The target was a cell division inhibitor from Cellvibrionaceae.

Target sequence: MTNTVRIDEQPGGEPRYNSGVTELVLTSHSPEQAALLLPMLAYLSKTCHDRWITWIAPHNITRQSLESFGIDTRLIRLIHCHDQQNTLWITWEALAAGNSHTVIASPGKLNDKELKQLESAAAQGHCQGLLLRVR

Starting nanobody, numbered sequentially along the chain rather than by an antibody scheme: QVQLVESGGGLVQPGGSLRLSCAASGITFSKNGVGWYRQAPGKQRELVARSFTEDFLQYADSVKGRFTISRDNDKSTVYLQMNSLKPEDTAVYYCNIFISHLDSGEYTDSWGQGTQVTVSS

Predicted complex (target, then binder):
């Protein structure tokens, strides 16, 4: 199931493994991305220690900047893509692999069939997918 | 180390069919994104079809319903069945394999030499 959400649902208590893909629709500037995502990463870095948090093609985000925000990056991996065409494949692979708790990616505008494929990959990998889309 | 060899190109009349093959060596074929791109003279190379899995296929709008990508992992071969060919399909067709190594954050892109497809009466 694919949802479009402007605020994260229900943080709190013990982390739960969900599988699925959520689209976050952002305006086109970095402060909005930071204001939304960095607190979530800080929470996940303190509470989820069993699998990767994988961020594909992050914009203006470095490991150093995450650490300066107080985020434990030991289980955070940043995957930089030089070719936007490959971002969809890398996202699919990360979702399906089973070694990520959460995958954050910006694979561009996706049709319904592509979204369903990413949902299927997230279910296979028991992974939460967070797709960032800029209007 | 990875070598891709396309075959099956040629001259065909409008409405005709061709089947392109791409044989890969030096790689375990399964779990790789494979695809076909084409480049007409004076144009940029464009995606024709990609197969991420047997069930996750991507096609350019201009070829949907006419072209079918498939793969045979045992033979390390990817195919492009091209039906109802049009003059605008004339191009050099390239095979591509994309290999991702998530653990290291690396990936490689391998391309074949290309095979010419010409659709003309």
């Amino acid at each position: 199931m694919t949802n479009t959400v402007r605020i994260d649902e229900q943080p709190g208590g013990e982390p739960r493994y969900n599988s699925g893909v959520t689209e976050l629709v952002l305006t086109s500037h970095s402060p909005e991305q930071a204001a939304l995502l960095l607190p979530m990463l800080a929470y996940l870095s303190k509470t989820c220690h069993d699998r990767w948090i994988t961020w594909i093609a992050p914009h203006n985000i470095t490991r150093q900047s995450l650490e300066s925000f107080g985020i434990d990056t030991r289980l955070i991996r940043l995957i930089h893509c030089h070719d936007q065409q490959n971002t969809l494949w890398i996202t699919w692979e990360a979702l399906a692999a089973g070694n990520s708790h959460t995958v954050i990616a910006s694979p561009g505008k996706l049709n319904d069939k592509e979204l369903k494929q990413l949902e299927s990959a997230a279910a296979q990998g028991h992974c939460q997918g967070l797709l960032l889309r800029v209007r | 180390q990875v070598q891709l060899v396309e075959s099956g190109g040629g001259l065909v009349q409008p409405g005709g069919s061709l089947r392109l093959s791409c044989a890969a060596s030096g790689i375990t074929f399964s779990k790789n994104g494979v695809g076909w791109y084409r480049q007409a003279p004076g144009k940029q190379r464009e995606l024709v079809a990609r197969s991420f899995t047997e069930d996750f296929l991507q096609y350019a709008d201009s070829v949907k319903g006419r072209f079918t990508i498939s793969r045979d992992n045992d033979k390390s071969t990817v195919y492009l069945q091209m039906n109802s060919l049009k003059p605008e399909d004339t191009a050099v067709y390239y095979c591509n394999i994309f290999i991702s190594h998530l653990d290291s954050g690396e990936y490689t892109d391998s391309w074949g030499q290309g095979t010419q497809v010409t659709v003309s009466s």

Nothing was measured at the bench: all structures and effects on binding described here were computed.

## Design 1: position 33

Alanine in place of the binder's Gly33, in CDR1, was predicted to strengthen binding. Glycine had only grazed the target's helical Trp89, whereas alanine packed against it. The added methyl group probably filled a small gap beside the indole ring. This became the working design.

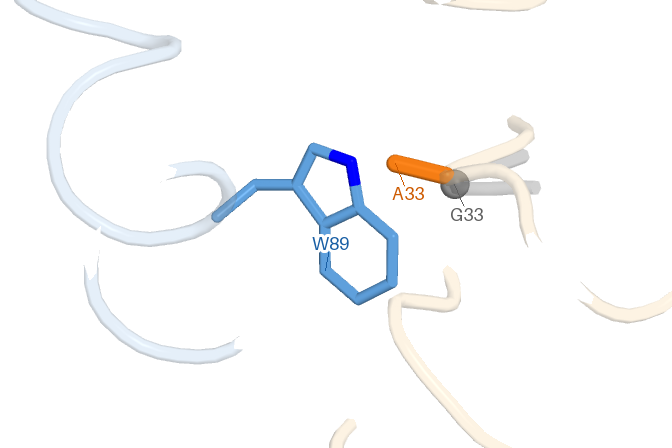
Alanine in place of Gly33 beside Trp89, with the old side chain gray, the new one orange and the target's residues blue. Only one of the repeated predictions is pictured each time, with dashes for its possible hydrogen bonds; the text goes by what most predictions agree on, which may be fewer bonds.

## Design 2: positions 34 and 105

Alanine in place of Val34 in CDR1, together with serine in place of Gly105 in CDR3, strengthened predicted binding. Position 34 made no lasting target contact either way. Serine brushed the target's strand residues Leu78 and Ile79, where glycine had brushed only Ile79. Such faint contacts did not explain the gain, but both replacements were kept.

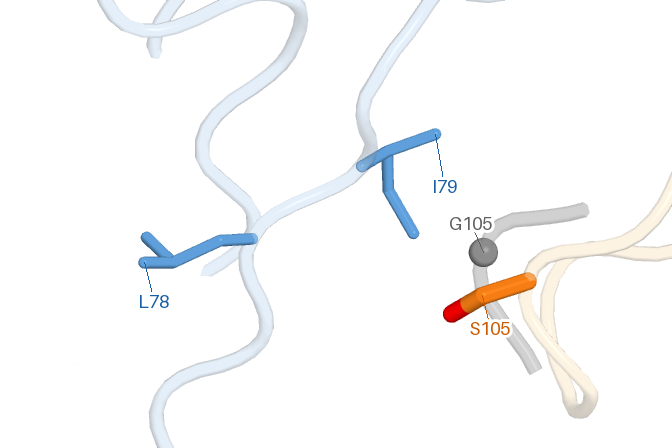
Serine in place of Gly105, near the target's Leu78 and Ile79.

## Design 3: position 31

With arginine in place of Lys31 in CDR1, predicted binding was essentially unchanged. Arginine packed against the target's Trp89, which lysine had hardly reached. A guanidinium group can sit well on an aromatic ring, but the contact brought no clear benefit, and lysine stayed.

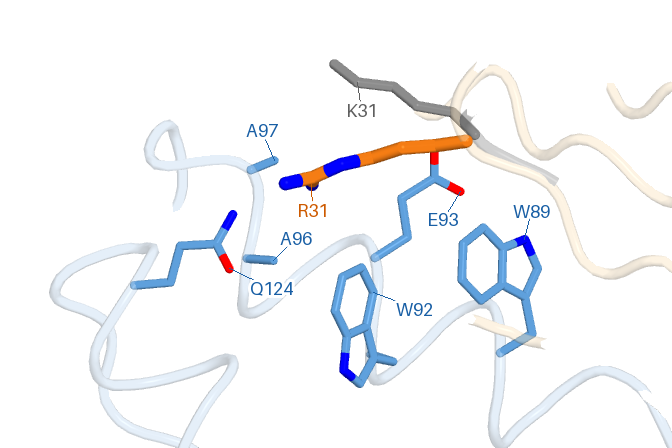
Arginine in place of Lys31, with target residues including Trp89, Trp92 and Glu93.

## Design 4: positions 53 and 105

Glutamine in place of Thr53 in CDR2 and threonine in place of Ser105 were predicted to weaken binding greatly. Position 53 still rested on the target's Trp92, and position 105 still skimmed its Leu78 and Ile79. These unchanged contacts left the loss unexplained, and the pair was dropped.

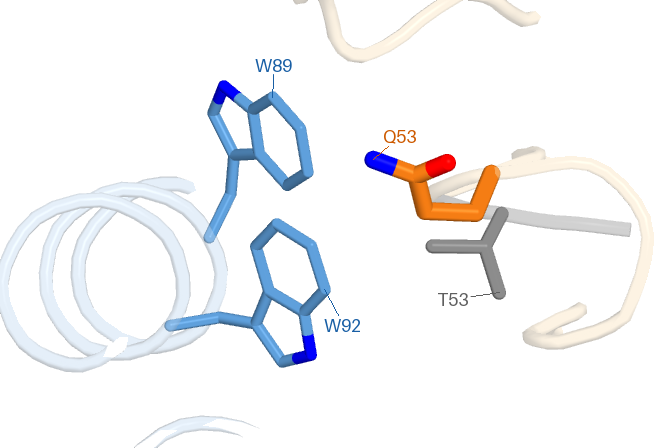
Glutamine in place of Thr53, beside the target's Trp89 and Trp92.

## Design 5: position 32

Weaker binding was predicted for lysine in place of Asn32 in CDR1. Both side chains made only glancing contact with the target's Trp89, so the interface offered no evident cause. Asparagine was retained.

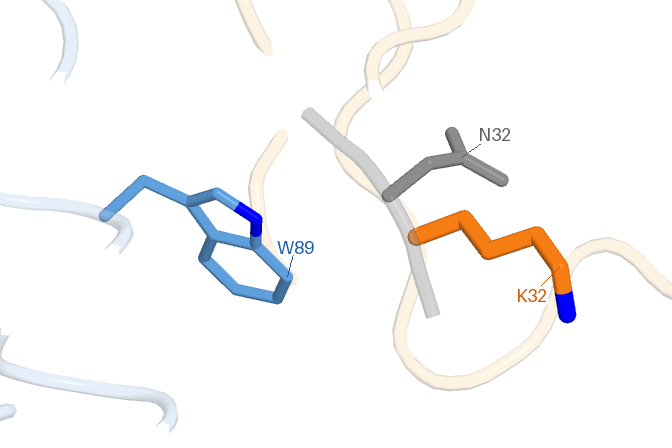
Lysine in place of Asn32, near the target's Trp89.

## Design 6: positions 50, 52, 98 and 103

This design put glutamate in place of Arg50 and tyrosine in place of Phe52 in CDR2, with leucine in place of Phe98 and arginine in place of Asp103 in CDR3. Predicted binding weakened sharply, and no reliable bound arrangement emerged.

Arg50 had hydrogen-bonded to the target's Gln85 backbone and Asn86, Asp103 had formed a salt bridge with its Arg77, and both phenylalanines had packed on its Trp89. Reversing two charges may have been costly, but no replacement was isolated, and none was kept.

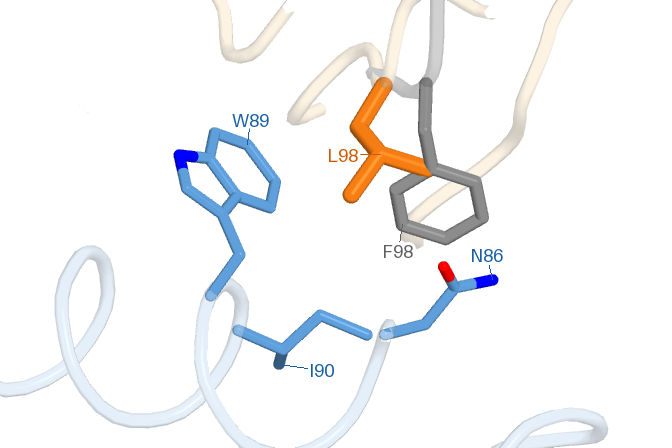
Leucine in place of Phe98, with the target's Asn86, Trp89 and Ile90.

## Design 7: position 32

Glycine in place of Asn32 left predicted binding about where it was. Contact with the target's Trp89 remained marginal, suggesting that the asparagine side chain contributed little. The working design stood.

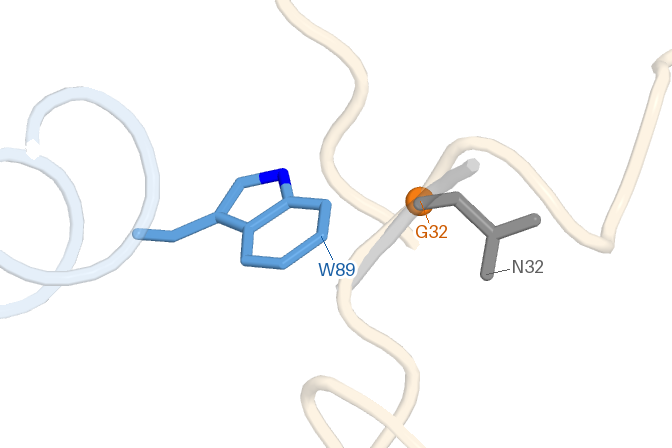
Glycine in place of Asn32, near the target's Trp89.

## Design 8: position 98

Asparagine in place of Phe98 was predicted to weaken binding severely. Phenylalanine had packed against the target's Asn86, Trp89 and Ile90, while asparagine scarcely reached the first two. The binder's Tyr107 now packed on Asn86, but its Asp109 came near the target's like-charged Asp83. A small polar amide probably left this largely hydrophobic patch poorly covered, and it was discarded.

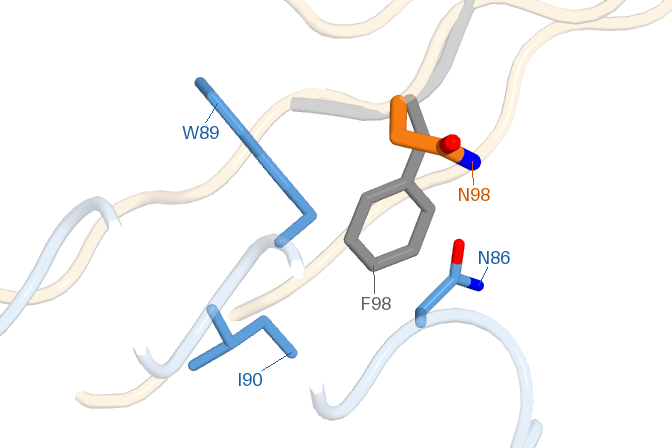
Asparagine in place of Phe98, facing the target's Asn86, Trp89 and Ile90.

## Design 9: positions 58, 98, 100 and 109

Arginine in place of Gln58 in CDR2 was combined with three CDR3 replacements: leucine in place of Phe98, valine in place of Ser100 and glutamate in place of Asp109. Together they were predicted to strengthen binding.

Where glutamine had made only fleeting contacts, Arg58 hydrogen-bonded to the target's Gln85 and formed a salt bridge with its Glu114. Leu98 kept the packing on the target's Asn86 and Trp89 but not Ile90. Val100 covered that isoleucine instead, and traded serine's hydrogen bond to the target's Glu93 for packing against it. Glu109 gained a hydrogen bond to the target's Asn86, though near the like charge of Asp83.

Elsewhere, the binder's Tyr107 gained packing on the target's Cys81, its Tyr37 lost a hydrogen bond to Gln85, and its Leu102 lost packing on Ile79 and Glu93. The new salt bridge and shared hydrophobic cover may have outweighed the losses, although no single replacement could be credited. All four entered the working design.

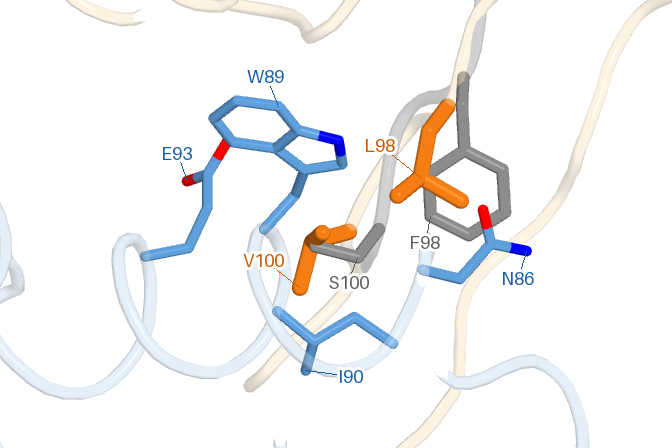
Leucine in place of Phe98 and valine in place of Ser100, with the target's Asn86, Trp89, Ile90 and Glu93.

## Design 10: positions 29, 52, 101 and 105

Leucine in place of Phe29, valine in place of Phe52, aspartate in place of His101 and alanine in place of Ser105 made no appreciable difference to predicted binding. Positions 29 and 101 had no persistent target contacts, and position 105 stayed peripheral. Val52 preserved packing on the target's Trp89 and added Trp92, suggesting that a smaller hydrophobic group could serve there. The set was not adopted.

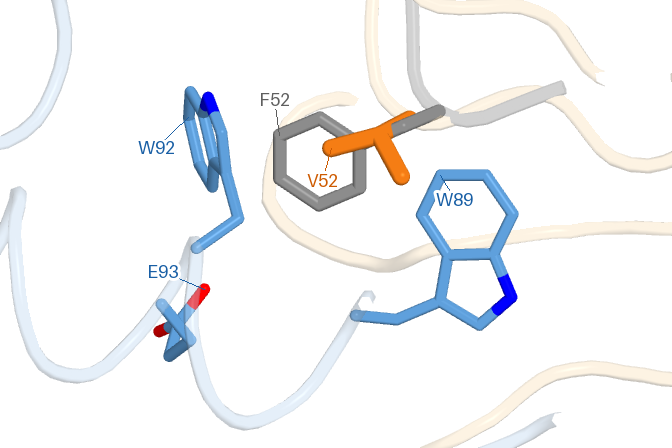
Valine in place of Phe52, with the target's Trp89, Trp92 and Glu93.

## Design 11: positions 52 and 100

Aspartate in place of Phe52, with isoleucine in place of Val100, was predicted to weaken binding markedly. Asp52 still lay against the target's Trp89, and Ile100 added that residue to its contacts. However, the binder's framework Leu47 lost packing on the target's Gln85, and its Phe56 lost Glu114. Burying a carboxylate against tryptophan may have been unfavorable, though crowding by isoleucine could not be excluded. Neither was kept.

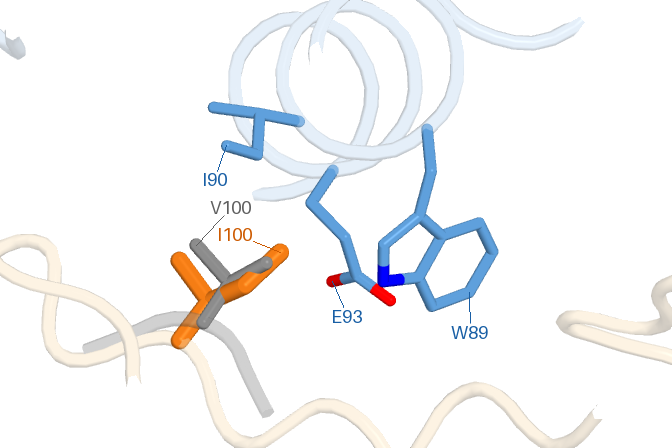
Isoleucine in place of Val100, with the target's Trp89, Ile90 and Glu93.

## Design 12: position 108

Stronger binding was predicted with tyrosine in place of Thr108 in CDR3. Neither residue touched the target consistently, so any effect was presumably indirect, perhaps on the loop's shape. Tyrosine joined the working design.

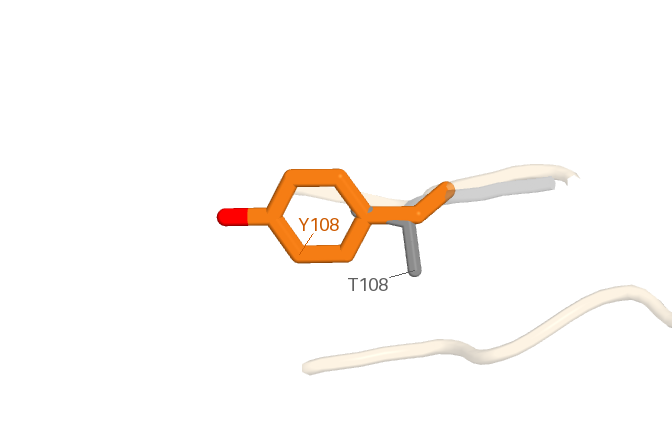
Tyrosine in place of Thr108, with no target residue close enough to be drawn.

## Design 13: positions 31, 32, 50 and 107

Histidine in place of Lys31, phenylalanine in place of Asn32, threonine in place of Arg50 and leucine in place of Tyr107 weakened predicted binding. His31 gained a hydrogen bond to the target's Glu93, while Phe32 remained marginal. Thr50 lacked arginine's hydrogen bond to the target's Asn86, and the binder's Glu109 lost its bond to the same residue. Leu107 held the target's Ile90 but lost Cys81. These losses plausibly outweighed the gain, and the set was dropped.

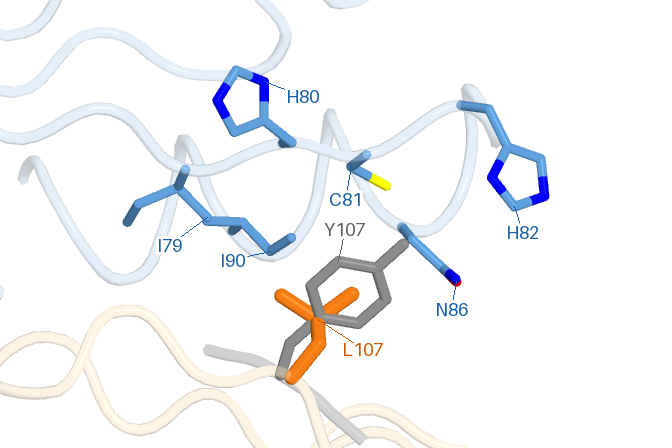
Leucine in place of Tyr107, with target residues including Cys81, Asn86 and Ile90.

## Design 14: positions 50, 56, 102 and 107

Glutamine in place of both Arg50 and Phe56, tryptophan in place of Leu102 and leucine in place of Tyr107 were predicted to weaken binding drastically. The complex could not be modelled with confidence. Phe56, in CDR2, had spanned the target's Leu88, Trp92, Glu114 and Gln117. Leu102, in CDR3, had packed on the target's Glu93 and Ala94 while its backbone hydrogen-bonded to Arg77. Disturbing several anchors at once was probably too much, and the working design stood.

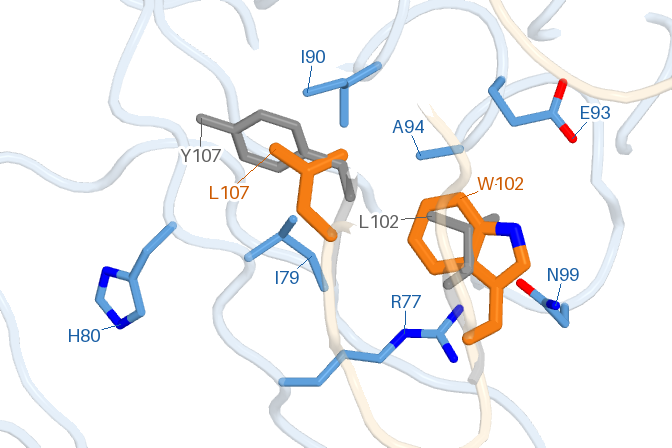
Tryptophan in place of Leu102 and leucine in place of Tyr107, with target residues including Arg77, Ile90, Glu93 and Ala94.

## Design 15: position 107

On its own, threonine in place of Tyr107 was predicted to weaken binding. It retained packing on the target's Ile90 but, like leucine, missed Cys81 in the neighboring loop. The binder's Arg58 also lost its hydrogen bond to the target's Gln85. Tyrosine's long ring seemed better able to bridge loop and helix, and it stayed.

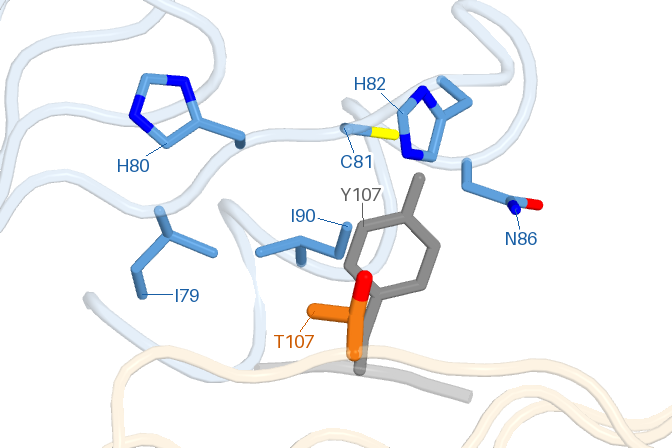
Threonine in place of Tyr107, with target residues including Cys81, His82 and Ile90.

## Design 16: position 31

Arginine in place of Lys31, now in the updated working design, weakened predicted binding. Both residues merely grazed the target's Trp89 and Glu93, but the binder's Glu109 lost its hydrogen bond to the target's Asn86. The contrast with design 3 suggested a dependence on the surrounding sequence, and lysine remained.

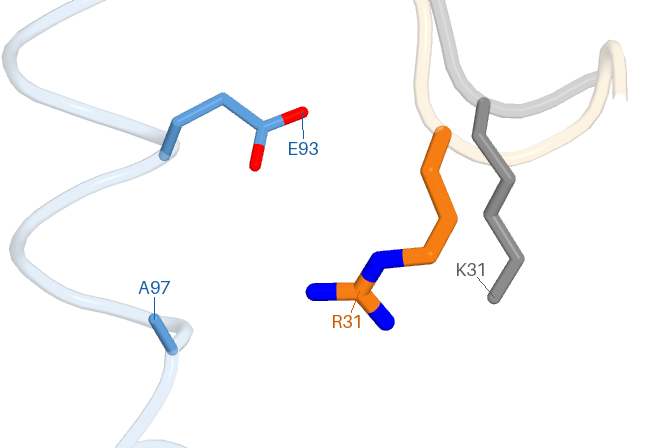
Arginine in place of Lys31, near the target's Glu93 and Ala97.

## What the predictions favor

Design 12 was the best overall, with a confidently modelled interface and much stronger predicted binding than the starting nanobody.

Final sequence: QVQLVESGGGLVQPGGSLRLSCAASGITFSKNAAGWYRQAPGKQRELVARSFTEDFLRYADSVKGRFTISRDNDKSTVYLQMNSLKPEDTAVYYCNILIVHLDSSEYYESWGQGTQVTVSS

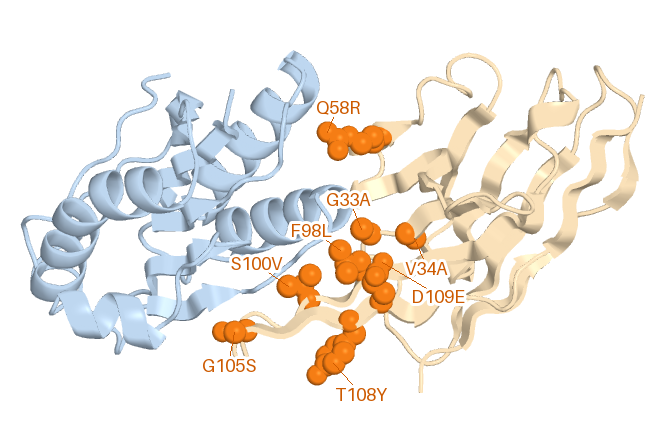
The final complex, with the target pale blue, the binder pale orange and side chains that differ from the start as orange spheres.

The predictions favored largely nonpolar cover for the target's helical face around Leu88, Trp89, Ile90 and Trp92. The binder supplied it with a small alanine at 33, threonine at 53, phenylalanine at 56 and hydrophobic side chains at 52, 98 and 100. Leu102 extended the cover to the target's Ala94, and Tyr107 reached its Cys81. Around this core, the favored design used Arg50 and Glu109 to hydrogen-bond to the target's Asn86, and Arg58 to engage its Gln85 and Glu114. Tyrosine at 108 was preferred without direct contact.

The clearest replacements to avoid were asparagine at 98, threonine at 107 and lysine at 32, while arginine at 31 offered no advantage. Designs that removed Arg50, put aspartate at 52 or put glutamine at 53 or 56 were also disfavored, although those replacements were only tested alongside others.